# Minibinder variants against a Phytophthora CASTOR ACT domain-containing protein

The target was a CASTOR ACT domain-containing protein from Phytophthora, possibly a single domain of it.

Target sequence: MEDGQELKVTEHGNSQDEITEVEELPTMHHHPLSVPDVKLHLVQLNRTFVRRHMYSLVELLFKSEDTATRFLSYSETGDEISVVTSDECFLEKARALMEQGDQGVLVSPDFWRPVQIGNTKLGFAETGIVAGQTRVLVNAGTTVFYLSTYAMDFMLIKEDEWENALPILRDHFSLTEGVFAPLTA

Starting binder sequence: GRRVEYDVAGIIEIYLKDGSPLKTPIRRVVVELDEDDDVSTVRFYDADGNRIPIDSLLDIVQIHRRFR

All structures and outcomes here were predicted by computation, and none was measured in an experiment.

1. The first variant carried the binder swaps R2F/R65M. R2, in strand 1, grazed target Y55, while R65, in strand 5, hydrogen-bonded to the backbone of target L61 and lay against target L72. The modelled interaction got weaker, and no reliable binding pose emerged. Methionine cannot donate that hydrogen bond, a plausible cost, though the two swaps were not separated.

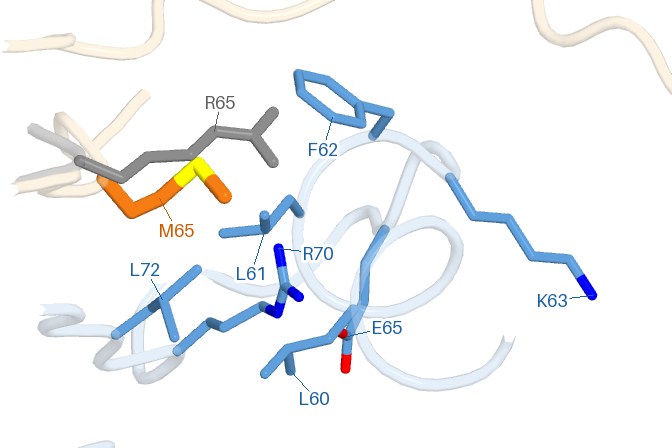
R65M near target L61 and L72, with the old side chain gray, the new one orange and target residues blue. Here and below, any dashes link polar atoms that lie close in one sampled model; the text follows the consensus of the predictions, so the two can differ.

2. I60S changed a binder loop residue that only brushed target Y74. It was predicted to be strongly deleterious, leaving the binder's placement uncertain. So slight a contact does not explain the loss; isoleucine may instead have supported the loop leading into strand 5.

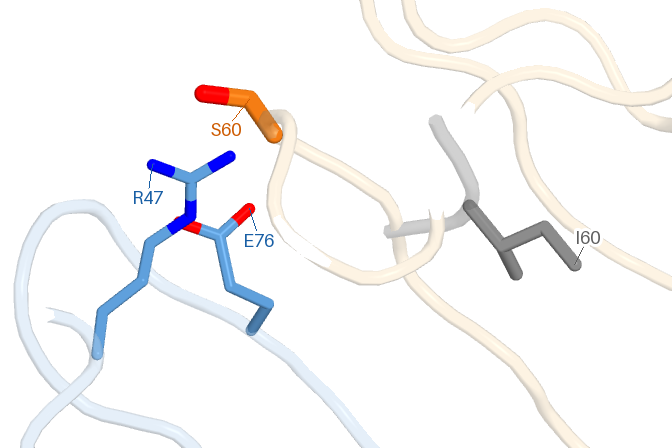
I60S laid onto the earlier design's pose, with target R47 and E76.

3. E13F/R65H replaced two hydrogen-bonding residues: E13, in strand 2, reached the backbone of target A151, and R65 that of target L61. The pair was predicted to be neutral and was not kept. F13 rested against target A151, while H65 preserved the bond to target L61 and added one to target R70, which binder F67 stopped packing against. Histidine apparently could cover arginine's role, although opposing effects may have cancelled.

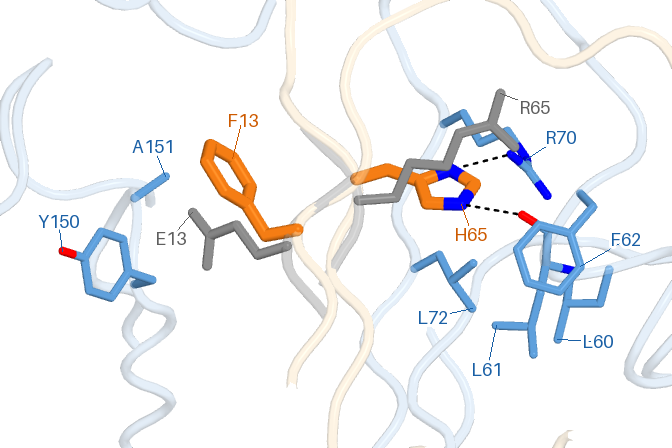
E13F/R65H with target L61, R70, L72, Y150 and A151.

4. V4Y/R65Y put tyrosines at strand 1's V4, which skimmed target Y55, and at R65, beside target L61 and L72. This was expected to reduce affinity. No dependable pose resulted, but a rigid tyrosine may have been unable to reproduce arginine's bond to the target backbone.

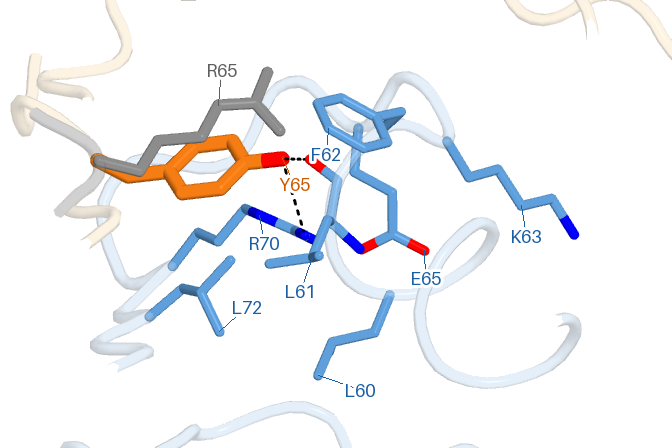
R65Y with target L61, R70 and L72.

5. I63R altered a strand 5 residue that nestled against target L61 and Y74 and paired its backbone with the latter. The modelled interaction got much weaker, and the binder could not be placed with confidence. The likely reason was the cost of burying a charge among hydrophobic side chains.

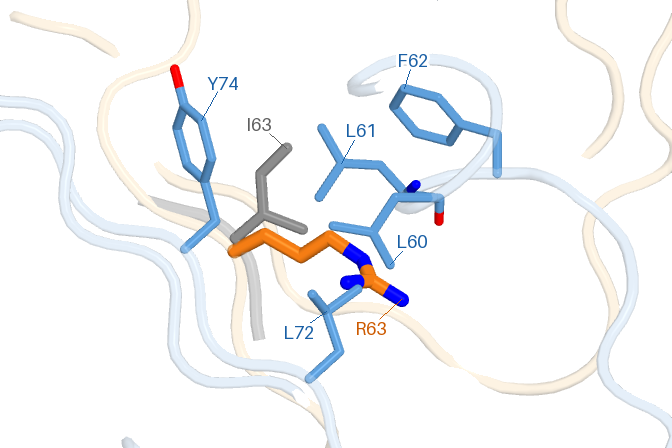
I63R laid onto the earlier design's pose, with target L61, F62 and Y74.

6. I63T/R65A shortened two strand 5 side chains that together touched target L61, L72 and Y74. The combination was predicted to be deleterious and gave no trustworthy pose. Threonine offers less hydrophobic surface and alanine has no side-chain hydrogen bond donor, so either could have contributed.

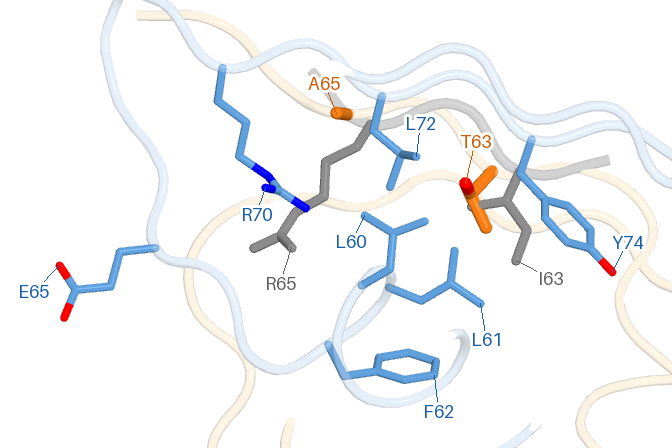
I63T/R65A with target L61, L72 and Y74.

7. D7S/I60Q changed D7, whose backbone in strand 1 bonded to target S64, and I60, at the edge of target Y74. Predicted affinity fell sharply, with the pose unresolved. Serine retains the same backbone groups, and I60S alone had been costly, so suspicion fell on placing another polar residue at binder position 60.

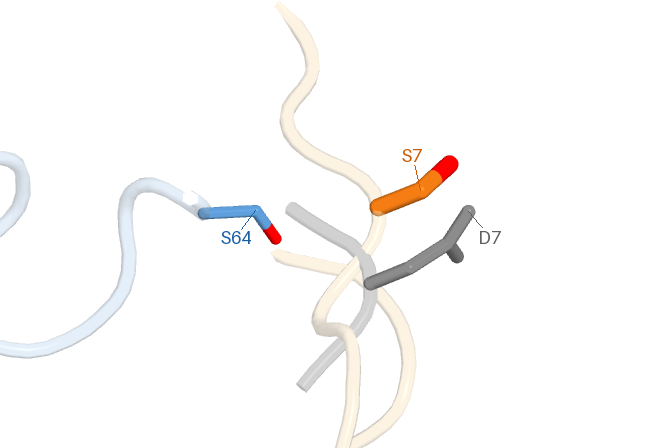
D7S with target S64.

8. V4L/Q62L introduced leucines at V4, lightly touching target Y55, and at Q62, which lay against target S75 from strand 5. The modelled interaction weakened, and no clear binding arrangement was found. Glutamine may suit the polar serine better than leucine does, but neither swap was tried alone.

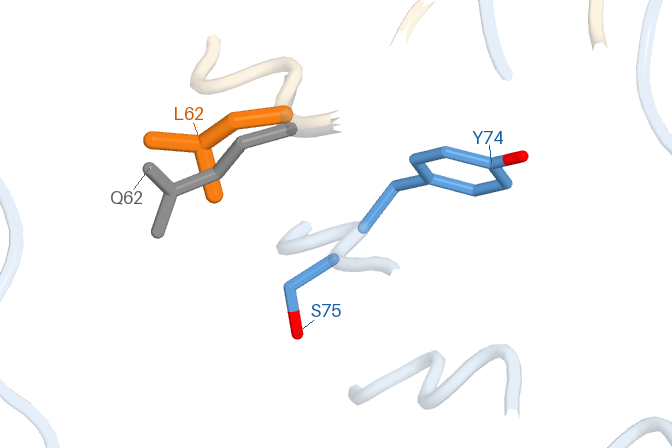
Q62L with target Y74 and S75.

9. V4Y/Y6P altered strand 1, where V4 grazed target Y55 and Y6 covered target V58, E59 and K63. The variant was expected to reduce affinity greatly and had no reliable pose. Proline removes both the aromatic ring and a backbone NH, so it may have cost packing and distorted the strand.

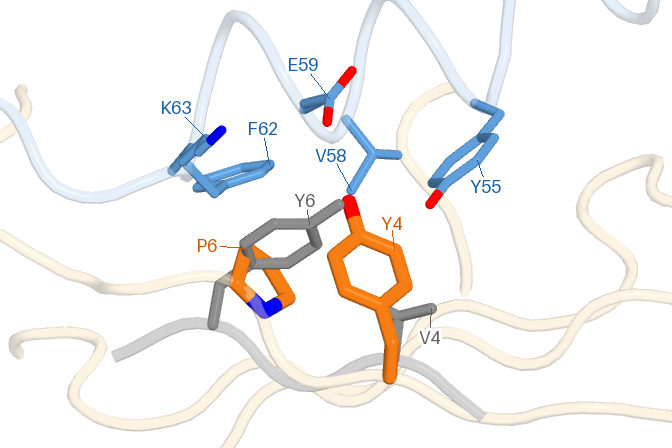
V4Y/Y6P laid onto the earlier design's pose, with target Y55, V58, E59 and K63.

10. Q62S/I63D replaced strand 5 neighbours, Q62 against target S75 and I63 against target L61 and Y74. The prediction was strongly deleterious, with the binder's position left in doubt. As with I63R, a charge probably suited this hydrophobic site poorly, although Q62S may have added to the loss.

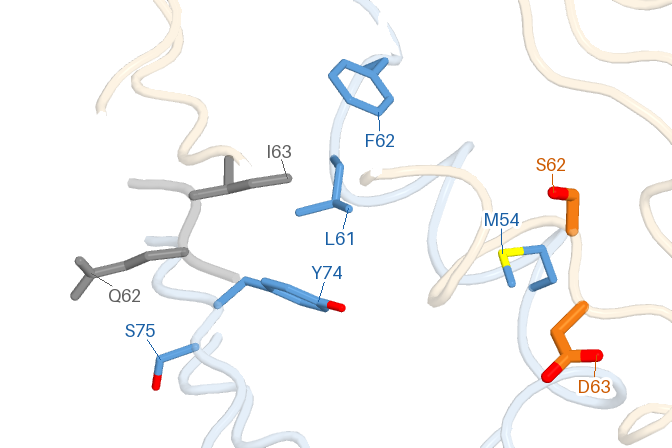
Q62S/I63D laid onto the earlier design's pose, with target L61, Y74 and S75.

11. A9K, made like all preceding variants from the starting sequence, lengthened a loop residue that scarcely reached target S64. The modelled interaction got stronger, and this variant became the working design. K9 lay against target S64 and formed a backbone hydrogen bond with it. With no salt bridge seen, the gain probably came from a closer fit of the loop more than from charge.

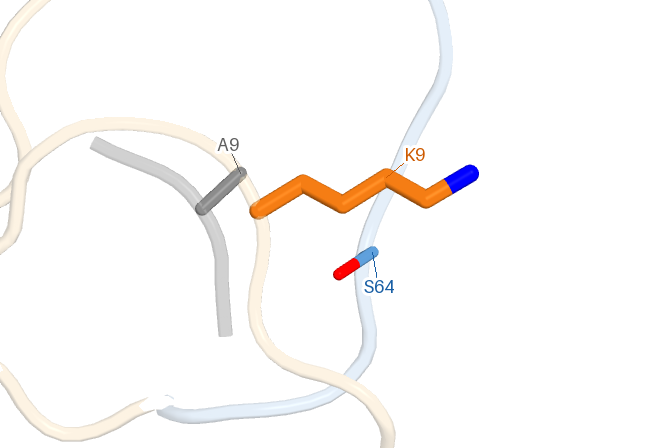
A9K with target S64.

12. I11E/V61R changed loop residue I11, which had no consistent target contact, and V61, whose backbone in strand 5 paired with target E76. The swaps were expected to enhance affinity greatly, and both joined the working design. R61 kept the backbone pairing, and E11 just reached target L183. Binder Y6 gained contact with target F62, and binder E13 picked up hydrogen bonds to target T149 and the A151 backbone. A positive charge near target E76 may have helped, but the credit could not be divided.

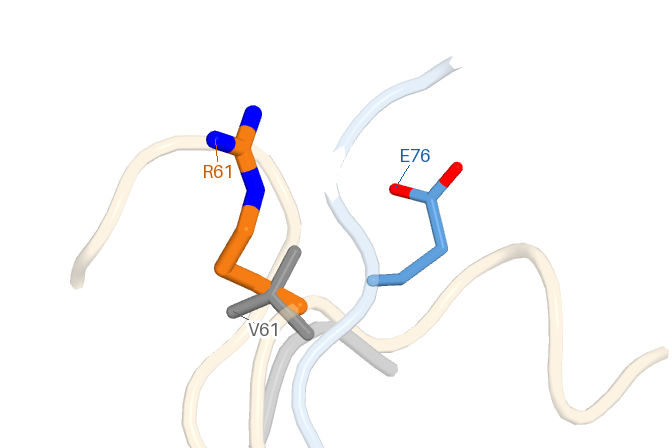
V61R with target E76.

13. Y6G/L57I altered two residues facing a target helix: Y6 touched target V58, E59, F62 and K63, and binder loop residue L57 touched target M54, L57, V58, L61 and F62. Predicted affinity dropped. G6 retained only a glancing contact with target K63, while I57 exchanged target F62 for Y74. Binder I12 and V29 also lost target F62, although I63 gained it, so thinner packing around this helix was a likely cause.

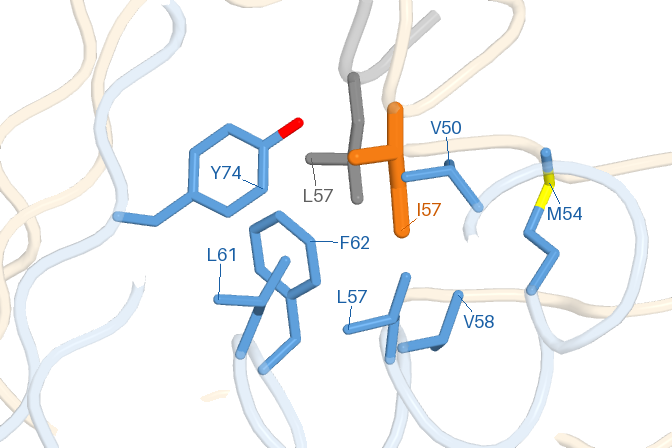
Binder L57I with target M54, L57, V58, L61, F62 and Y74.

14. V29R/L58V changed V29, which met target F62 from strand 3, and loop residue L58, then against target R47, V50 and I81. A much weaker modelled interaction followed, without a credible pose. Arginine probably fitted badly in the hydrophobic cluster around target F62, though the shorter valine may also have lost contacts.

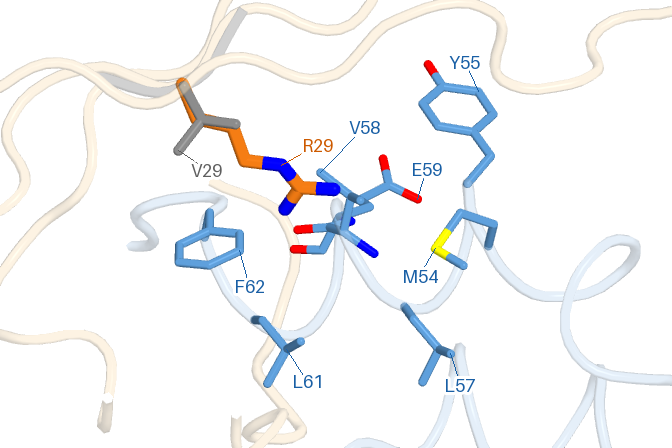
V29R laid onto the earlier design's pose, with target V58, L61 and F62.

15. L57A trimmed the binder leucine seated among target M54, L57, V58, L61 and F62. This single swap was predicted to be highly deleterious, and the binder had no well-defined placement. Alanine presumably left a hollow where leucine had filled the space against the target helix.

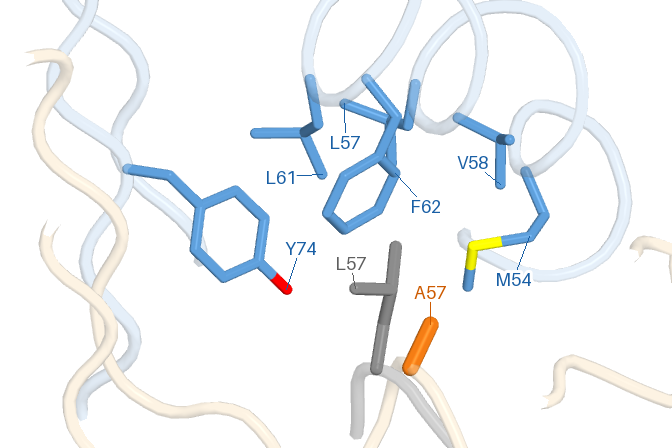
Binder L57A with target M54, L57, V58, L61 and F62.

16. I63W/F67M replaced I63, against target L61 and Y74, and loop residue F67, whose backbone paired with target R70. Expected affinity was greatly reduced. W63 kept the isoleucine's contacts and added target F62, while M67 touched target R70 without the backbone pairing. Binder Y6 lost target E59, and binder E13 lost its bonds to target T149 and A151. The bulky tryptophan may have pushed the interface out of alignment, but its effect was not isolated.

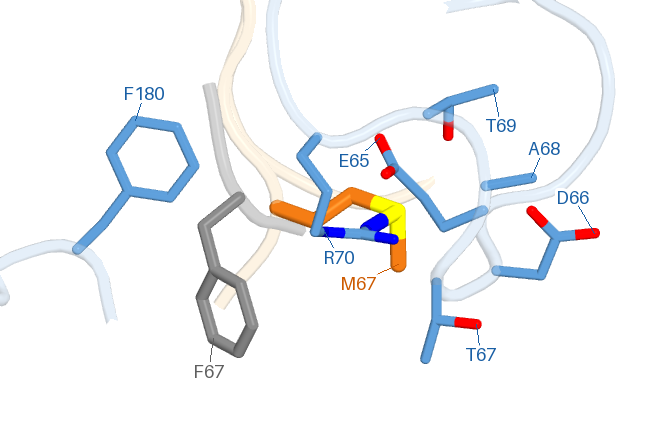
F67M with target E65, T69 and R70.

17. D37I/R65V changed loop residue D37, which skimmed target Y55, and R65, bonded to the backbones of target L61 and L72. The modelled interaction got weaker. I37 made no consistent contact, and V65 held on to target L72 but lost the bond to L61. The pose shifted: binder F67 gained target F71 and F154, while binder Y6 left target F62 and binder E13 lost its hydrogen bonds. Losing arginine's anchor may have allowed the slide.

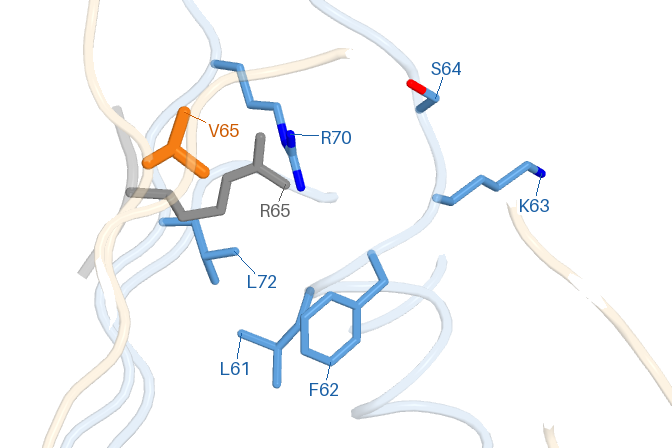
R65V with target L61, R70 and L72.

18. I26L/L33V changed loop residue I26, in marginal contact with target F62, and strand 3's L33, which rested on target Y55. The pair was predicted to be beneficial and entered the working design. L26 settled against target F62, while V33 largely withdrew from target Y55 and binder V4 moved onto it. Binder I63 gained target F62, and binder L57 traded target V58 for Y74. Fuller enclosure of target F62 plausibly explained the gain, though neither swap was tried alone.

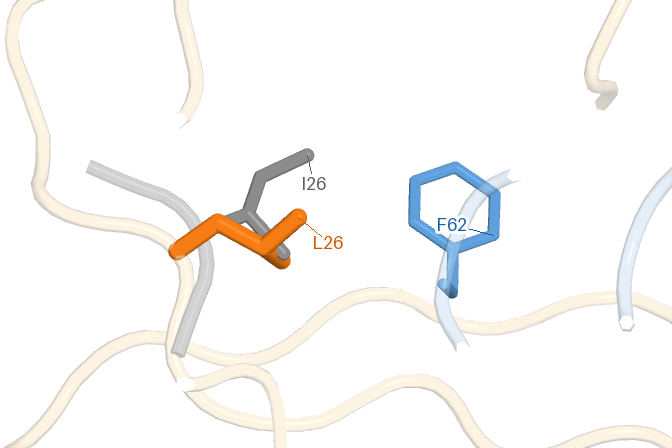
I26L with target F62.

The best design overall carried A9K/I11E/I26L/L33V/V61R. Its modelled interaction was much stronger than that of the start, and its interface was predicted with confidence.

Final binder sequence: GRRVEYDVKGEIEIYLKDGSPLKTPLRRVVVEVDEDDDVSTVRFYDADGNRIPIDSLLDIRQIHRRFR

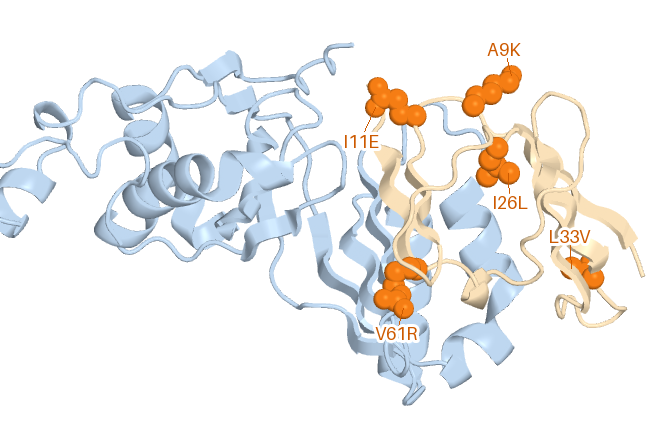
The final complex, with the target pale blue, the binder pale orange and side chains that differ from the start as orange spheres.

The predictions favored a binder that wrapped hydrophobic side chains around the target helix from M54 to F62. Binder Y6, V8, I12, L26, V29, F44, L57 and I63 all met target F62 in the final model. Single swaps gave the clearest support for leucine at binder position 57 and isoleucine at 63, along with isoleucine at 60 despite its minimal contact. Paired swaps suggested keeping an aromatic ring at 6 and a compact nonpolar residue at 29.

They also favored backbone pairing from binder strand 5 and the following loop to target R70, L72, Y74 and E76, backed by polar side chains. Binder position 65 appeared to need a donor able to reach the target L61 backbone, either arginine or perhaps histidine. Arginine at 61 and glutamate at 11 helped as a pair, and lysine at 9 helped beside target S64. Changes to avoid in the binder, several judged only in pairs, were charge or great bulk at 63, charge at 29, polar residues at 60, truncation at 57, and glycine or proline at 6.